# Nanobody substitutions at the surface of an EthD domain-containing protein

The target is an EthD domain-containing protein from Pseudomonadota.

Target sequence: MPAAIFVVRATVPDPAQRDAFDRWYRDVHLPDAIKSFGARKAWRVWSLTDPAVHQAMYQFDDTAAMERAVDGEEMKRLIADFNRDWPEVTRTRESFALAQIVGE

Starting nanobody, numbered sequentially along the chain: QWQLVESGGGLVQAGGSLRLSCTASGFTLSDYMNAWYRQTAGNEREWVAFIIRGDLAFYAKSVKGRFTISRDNAKNTVYLQMNSLKPEDTAVYYCATTKAGEDNSGAKRYWGQGTPVTVSS

Predicted starting complex, target first:
């Protein structure tokens, strides 16, 4: 079965909050999420074309593992924590099947 | 119904300290993100600090190391301890709480009335 990637795209509209969001994601949220999802790896990026846009990506061994995490209770808790801590940050989510990696 | 009331502002000499308080009524403060902002004449309000679950605090670069945000949940109050004050810290300080909407698209922000702080050189 193919590996799966869950993507969360966040928009941080207040430029003054982006450093705090970056540190919180690094120190609190990404470590919590990778453990809570049981994901194989996680990484995050800031957009080079829209400085408000941040994405986090979580890789799972297969689509079934991703669906259990995303539809599970830990996902609900992570969403609630995010909404409480970052009430002005909006998000979109998308799930992908990993088709190909070339290189290192 | 939701109210935030700041207090503790005043006149202080540079290098001095001041503690601001913000007491909430109509809701439980610790259920939400709590923040301090400040505003000088003719400018937009600028973020100073905020506190989230687990008493994790975040600060604007200009105040980090000098200001501390904290909460007393029993008193439904958030504080801003301001040390090593500089003339550029002169502003009206506002307490804010934001009620998140679904996916944060409908968030509503609540403000206190503000408490003026003047730092003389």
């Amino acid at each position: 079965m193919p590996a799966a990637i869950f993507v969360v795209r966040a928009t941080v509209p207040d430029p003054a909050q982006r450093d705090a969001f970056d540190r919180w994601y690094r120190d609190v949220h990404l470590p919590d999420a990778i453990k809570s999802f049981g994901a194989r790896k996680a990484w995050r990026v800031w957009s080079l074309t829209d400085p408000a846009v941040h994405q986090a990506m979580y890789q799972f061994d297969d689509t079934a593992a991703m669906e259990r995490a995303v539809d599970g209770e830990e996902m609900k808790r992570l969403i609630a924590d995010f909404n409480r801590d970052w009430p002005e940050v909006t998000r979109t989510r998308e799930s992908f099947a990993l088709a190909q990696i070339v290189g290192e | 119904q939701w109210q935030l009331v700041e207090s503790g502002g005043g006149l202080v000499q540079a290098g001095g300290s001041l503690r601001l308080s913000c007491t909430a009524s109509g809701f439980t403060l610790s259920d939400y993100m709590n923040a301090w902002y400040r505003q000088t004449a003719g400018n937009e309000r600028e973020w100073v600090a905020f506190i989230i679950r687990g008493d994790l605090a975040f600060y604007a670069k200009s105040v980090k190391g000098r200001f501390t945000i904290s909460r007393d949940n029993a008193k439904n109050t958030v504080y801003l301890q301001m040390n090593s004050l500089k003339p550029e810290d002169t502003a009206v300080y506002y307490c804010a709480t934001t009620k998140a909407g679904e996916d944060n698209s409908g968030a509503k922000r609540y403000w206190g009335q503000g408490t003026p702080v003047t730092v003389s050189s």

No experimental data underlie the structures or binding outcomes described here; both are predictions.

## Contacts with the target's Ala20 helix and Pro87 loop

The first design, F58M/A100Q, underperforms the starting nanobody in silico. Originally, CDR2 Phe58 rests against the target's helical Ala20 and Trp24, while CDR3 Ala100 meets target Asn83 and Pro87. The variant cannot be placed reliably on the target. Losing a flat aromatic face or crowding the alanine's site could each be responsible.

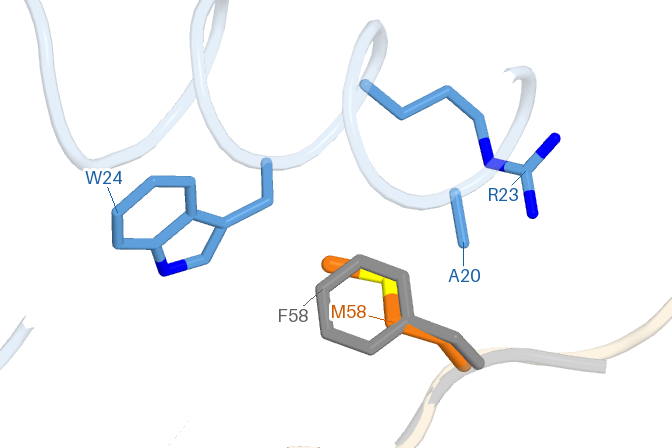
F58M beside target Ala20, Arg23 and Trp24, with the old side chain in gray, the new one in orange and target residues in blue. Dashes in these pictures mark polar contacts in a single prediction; a bond that most other predictions lack is treated as absent in the text.

With T98K/S105H, computed binding goes down. In the parent sequence's CDR3, Thr98 lies against target Pro87 and Ser105 grazes target Thr90. The variant has no dependable binding geometry, so a mismatch between charged lysine and the nonpolar proline ring is only one possibility.

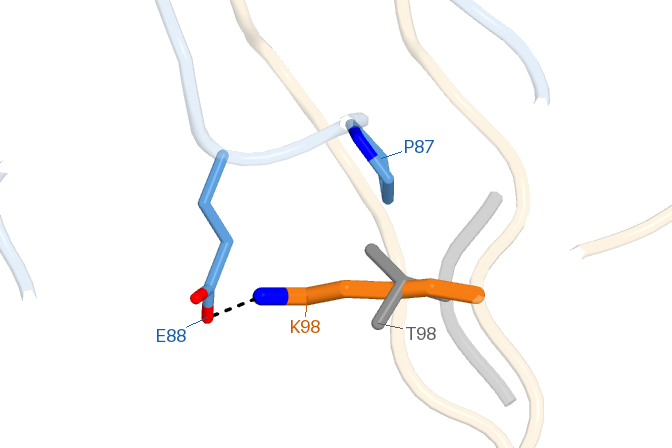
T98K with target Pro87 and Glu88.

M33K/N104G is predicted to bind better and becomes the parent sequence. In CDR1, Met33 touches target Asp85 and Pro87; lysine keeps the proline contact and adds a salt bridge to target Glu88. In CDR3, glycine gives up Asn104's packing and its hydrogen bonds to the backbone of target Trp86 and Val89, while binder Ala107 settles against target Pro87. The new charge pair plausibly outweighs these losses, although neither substitution is tested alone.

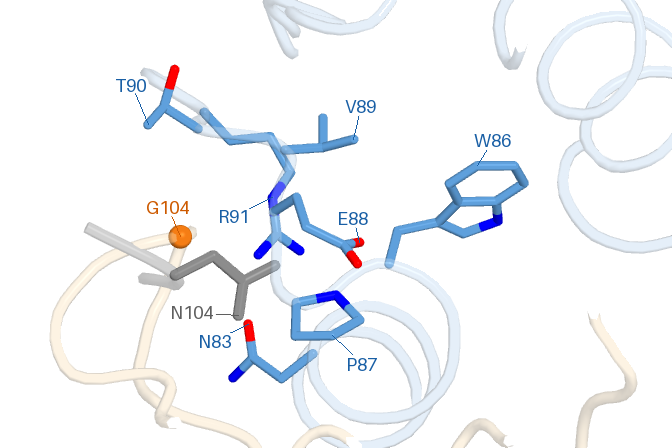
N104G near target Asn83 and the stretch from Trp86 to Arg91.

## CDR1 and CDR3 along target residues 83 to 93

K33R/D103Y is expected to hurt binding severely. In the parent sequence, Lys33 pairs with target Glu88, and CDR3 Asp103 forms salt bridges with target Arg91 and Arg93 and a backbone hydrogen bond to target Asn83. No reliable complex emerges for the variant. Because K33R preserves charge, removal of the aspartate is the more obvious suspect, though arginine's bulkier tip may contribute.

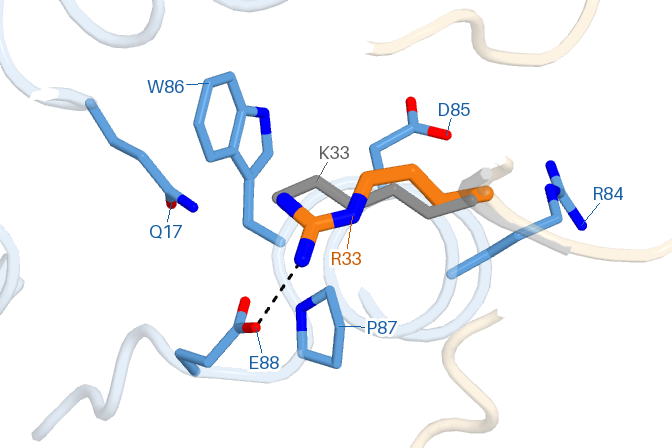
K33R with target Gln17 and residues Arg84 to Glu88.

K33N/T98F leaves computed binding essentially unchanged and is not retained. Binder Asn33 lacks the salt bridge but hydrogen-bonds to the backbone of target Asp85, and binder Phe98 covers target Glu88 as well as Pro87. Elsewhere, binder Arg53 gains contact with target Asp85, while binder Phe50 loses target Ala20. The gains and losses appear to cancel.

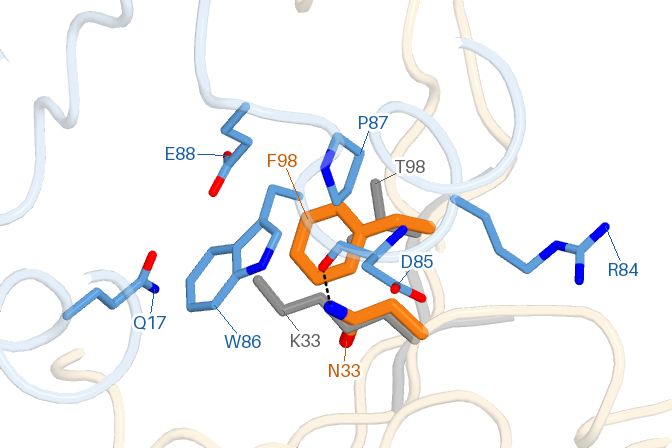
K33N/T98F with target residues including Asp85, Pro87 and Glu88.

For D103Y/G104D, computed binding goes down sharply. Tyrosine removes the binder charge that pairs with target Arg91 and Arg93, and aspartate adds a side chain where Gly104 only skims the target. The variant's placement is uncertain, but moving the negative charge one position along does not appear to replace Asp103.

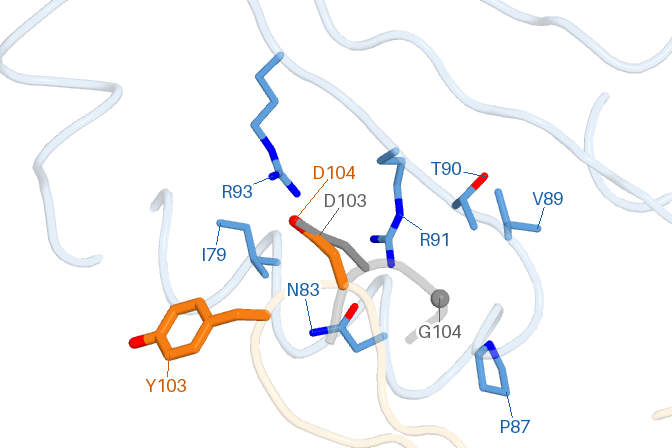
D103Y/G104D laid onto the parent sequence's pose, with target residues including Asn83, Arg91 and Arg93.

K99R/D103Y is predicted to bind worse. CDR3 Lys99 has no persistent partner, and arginine there merely brushes target Pro87. Binder Tyr103 holds no lasting contact in place of the aspartate's salt bridges. All three designs containing D103Y fall behind, which suggests that the target's arginines favor an acidic partner, although another substitution accompanies it each time.

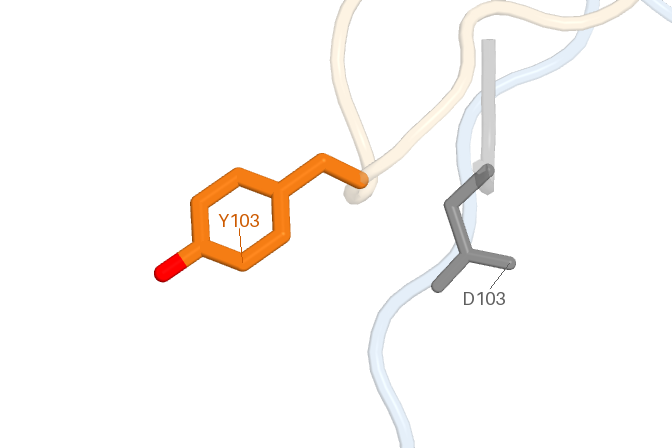
D103Y with the earlier binder laid onto the new pose and no target residue near enough to be drawn.

The design T98I/A107G outperforms the parent sequence in silico and replaces it. Binder Ile98 contacts target Pro87 as threonine does, but offers the ring a wholly nonpolar surface. CDR3 Gly107 exchanges alanine's packing for a hydrogen bond between its backbone and that of the same proline, while binder Asp103 loses its bond to target Asn83. Better hydrophobic matching, a closer backbone approach or both may explain the gain.

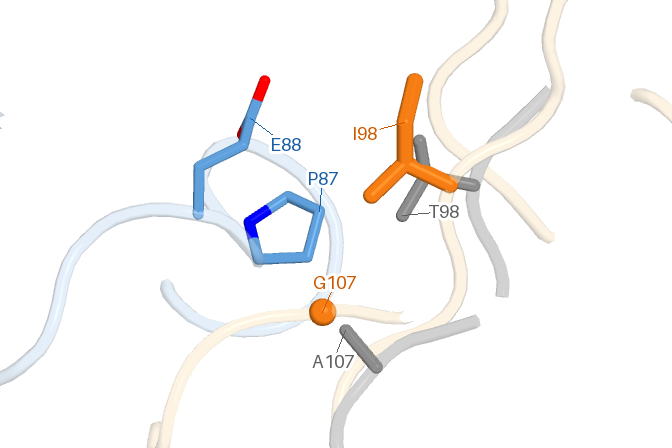
T98I/A107G beside target Pro87 and Glu88.

## The CDRs around the target's Asp85 helix and Thr90 strand

K33G/I52K underperforms by a wide margin in silico. In the parent sequence, Lys33 engages target Pro87, Glu88 and the Asp85 backbone, and CDR2 Ile52 leans on that same aspartate. The variant yields no trustworthy arrangement. Glycine cannot supply lysine's side-chain interactions, and a positive charge at binder position 52 apparently fails to compensate despite the nearby acid.

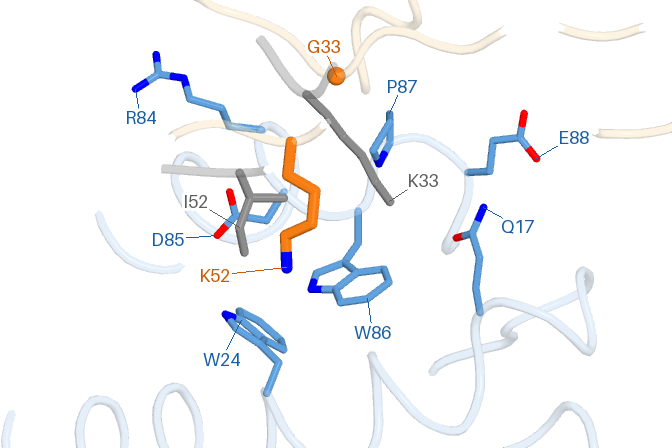
K33G/I52K with target residues including Trp24, Asp85, Pro87 and Glu88.

A100G/G106P is predicted to bind about as well as the parent sequence, which stays in place. Binder Gly100 loosens alanine's contact with target Asn83, whereas CDR3 Pro106 sits against target Thr90, which glycine only grazes. Binder Asp103 also gains a main-chain hydrogen bond with target Arg91. Closer contact around the strand may offset the loss at the helix.

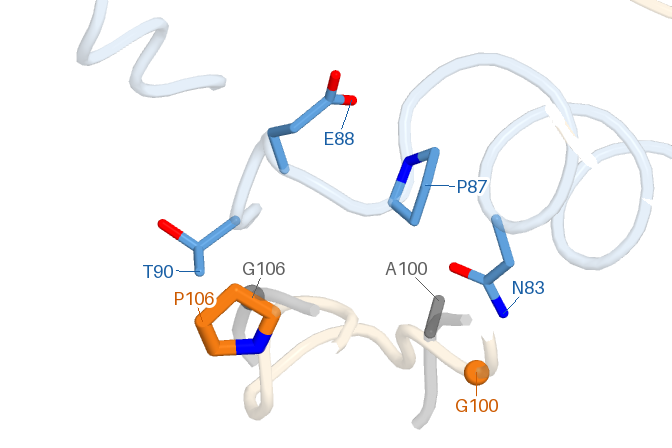
A100G/G106P with target Asn83, Pro87, Glu88 and Thr90.

With G54R/S105T, computed binding goes up substantially, and both substitutions are carried forward. Neither glycine nor arginine at CDR2 position 54 makes a stable target contact, and binder Thr105, like serine, only brushes target Thr90. An unfavorable approach between the positive charges of binder Arg53 and target Arg84 disappears. That may help, but the direct contacts do not explain so large a gain.

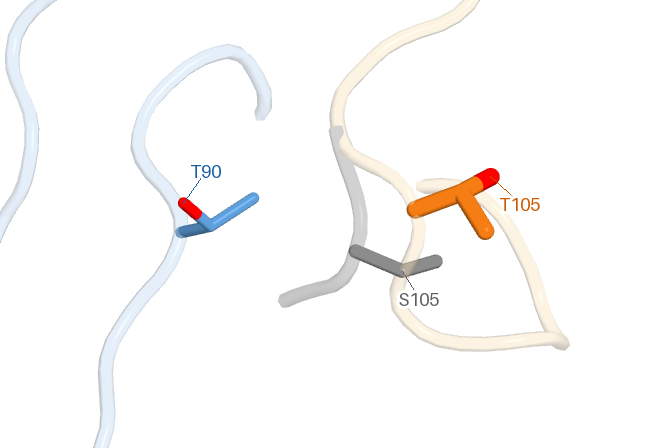
S105T next to target Thr90.

S30D/I52Y is predicted to bind far worse. In the parent sequence, CDR1 Ser30 makes a backbone hydrogen bond to target Arg84, and Ile52 adjoins target Asp85. The variant cannot be positioned with confidence. Tyrosine may be too large for the isoleucine's site, though an effect of the added aspartate cannot be excluded.

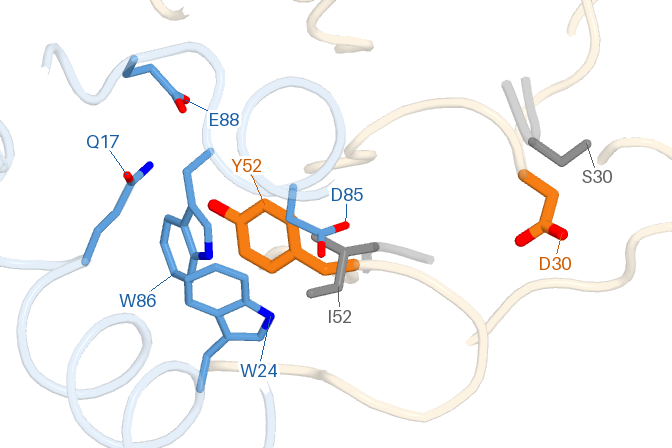
S30D/I52Y with target residues including Trp24, Asp85 and Trp86.

S30F/Y59F makes no appreciable difference in silico and is not adopted. Binder Phe30 loses the hydrogen bond to target Arg84 and keeps only a glancing contact. CDR2 position 59 has no regular partner with either ring. The hydrogen bond at binder position 30 therefore seems dispensable here.

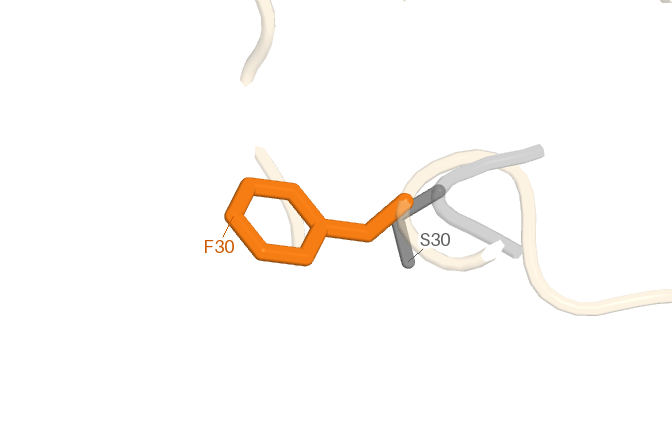
S30F, with no target residue close enough to be shown.

Computed binding drops steeply for S30Q/I52T. The substitutions again alter the binder residues meeting target Arg84 and Asp85, and the resulting complex is too uncertain to interpret. Since position 30 tolerates phenylalanine, suspicion falls on the smaller, more polar Thr52. Lysine, tyrosine and threonine at position 52 all accompany large losses, consistent with a preference for isoleucine's shape and hydrophobicity, although none is tested alone.

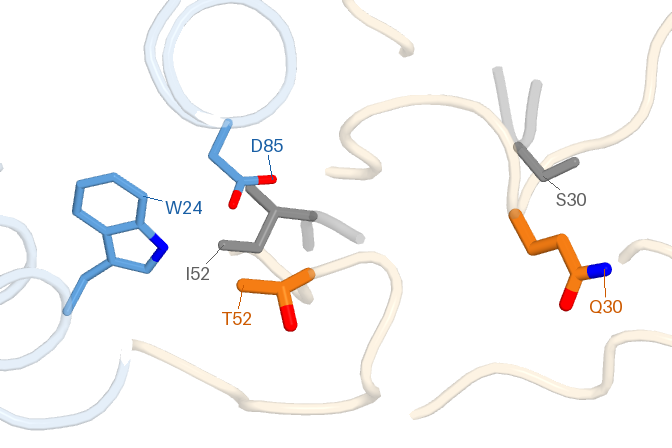
S30Q/I52T with target Trp24 and Asp85.

## Packing and charge from target Asp81 to Thr90

A100L/G106L is expected to hurt considerably. Binder Leu100 contacts target Asn83 and Arg84, whereas alanine contacts Asn83 and Pro87. Binder Leu106 presses against target Glu88, Val89 and Thr90, a region that glycine scarcely reaches. Added contact thus need not help, perhaps because the larger side chains shift CDR3 from its preferred fit around the proline.

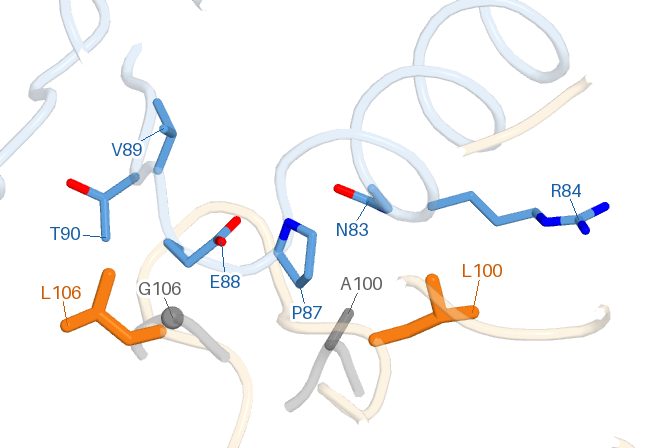
A100L/G106L with target Asn83, Arg84 and residues Pro87 to Thr90.

R53K/G106M strongly underperforms in silico. CDR2 Arg53 forms salt bridges with both target Asp81 and Asp85, plus a backbone hydrogen bond to the latter. Lysine retains only the Asp81 bridge among these and lies near the like charge of target Arg84. Binder Met106 reaches target Glu88, while binder Phe50 loses target Gln17. Arginine's broad guanidinium group probably spans the acids better, but bulk at position 106 may also be costly.

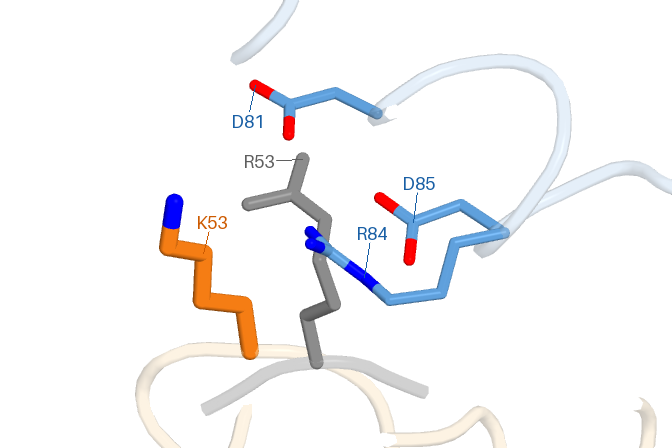
R53K among target Asp81, Arg84 and Asp85.

D31F/I98V is predicted to bind much worse. CDR1 Phe31 loses the aspartate's backbone hydrogen bond to target Arg84, and the shorter binder Val98 keeps target Pro87 but no longer reaches Glu88. Binder Lys33 and Phe50 lose packing with target Glu88 and Gln17, respectively, and binder Arg53 loses its backbone bond to target Asp85. A new hydrogen bond from binder Gly104 to target Asn83 and a salt bridge from binder Arg109 to target Glu88 apparently cannot offset this widespread loosening.

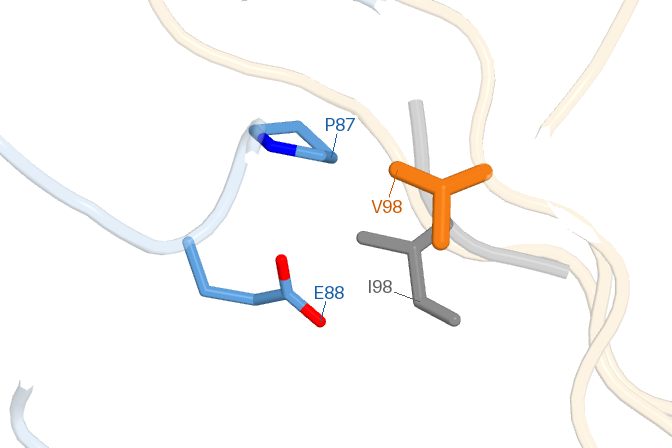
I98V beside target Pro87 and Glu88.

## The interface as a whole

The best design overall carries M33K/G54R/T98I/N104G/S105T/A107G. It is predicted to bind far better than the starting nanobody, and its interface is modelled with moderate confidence.

Final sequence: QWQLVESGGGLVQAGGSLRLSCTASGFTLSDYKNAWYRQTAGNEREWVAFIIRRDLAFYAKSVKGRFTISRDNAKNTVYLQMNSLKPEDTAVYYCATIKAGEDGTGGKRYWGQGTPVTVSS

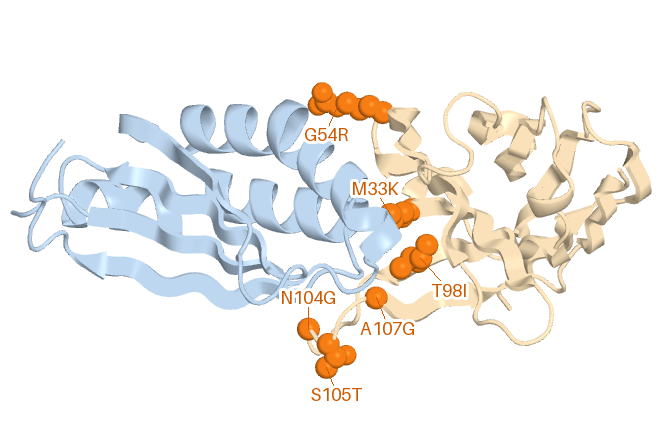
The final complex, with the target in pale blue, the binder in pale orange and side chains that differ from the start as orange spheres.

The predictions favor a binder that fits closely around the target's Pro87 loop and complements the neighboring acids. Binder Lys33 pairs with target Glu88, although Asn33 together with Phe98 performs comparably in an earlier background. Hydrophobic Ile98, small Ala100 and the backbone of Gly107 surround the target proline. On the adjoining helix, the preferred partners are a branched aliphatic Ile52 against target Asp85 and Arg53 spanning target Asp81 and Asp85. The binder's aromatic Tyr37, Trp47, Phe50 and Phe58 cover the target helix from Ala16 to Trp24, though only Phe58 is varied. Binder Arg54 and Thr105 are favored as a pair, for reasons that remain unclear.

The predictions disfavor replacing binder Ile52, exchanging Arg53 for lysine, enlarging Ala100 or placing long side chains at position 106. They also disfavor tyrosine in place of binder Asp103, even though its earlier salt bridges are not among the final contacts. Each of these preferences is inferred from paired substitutions and may depend on the surrounding sequence.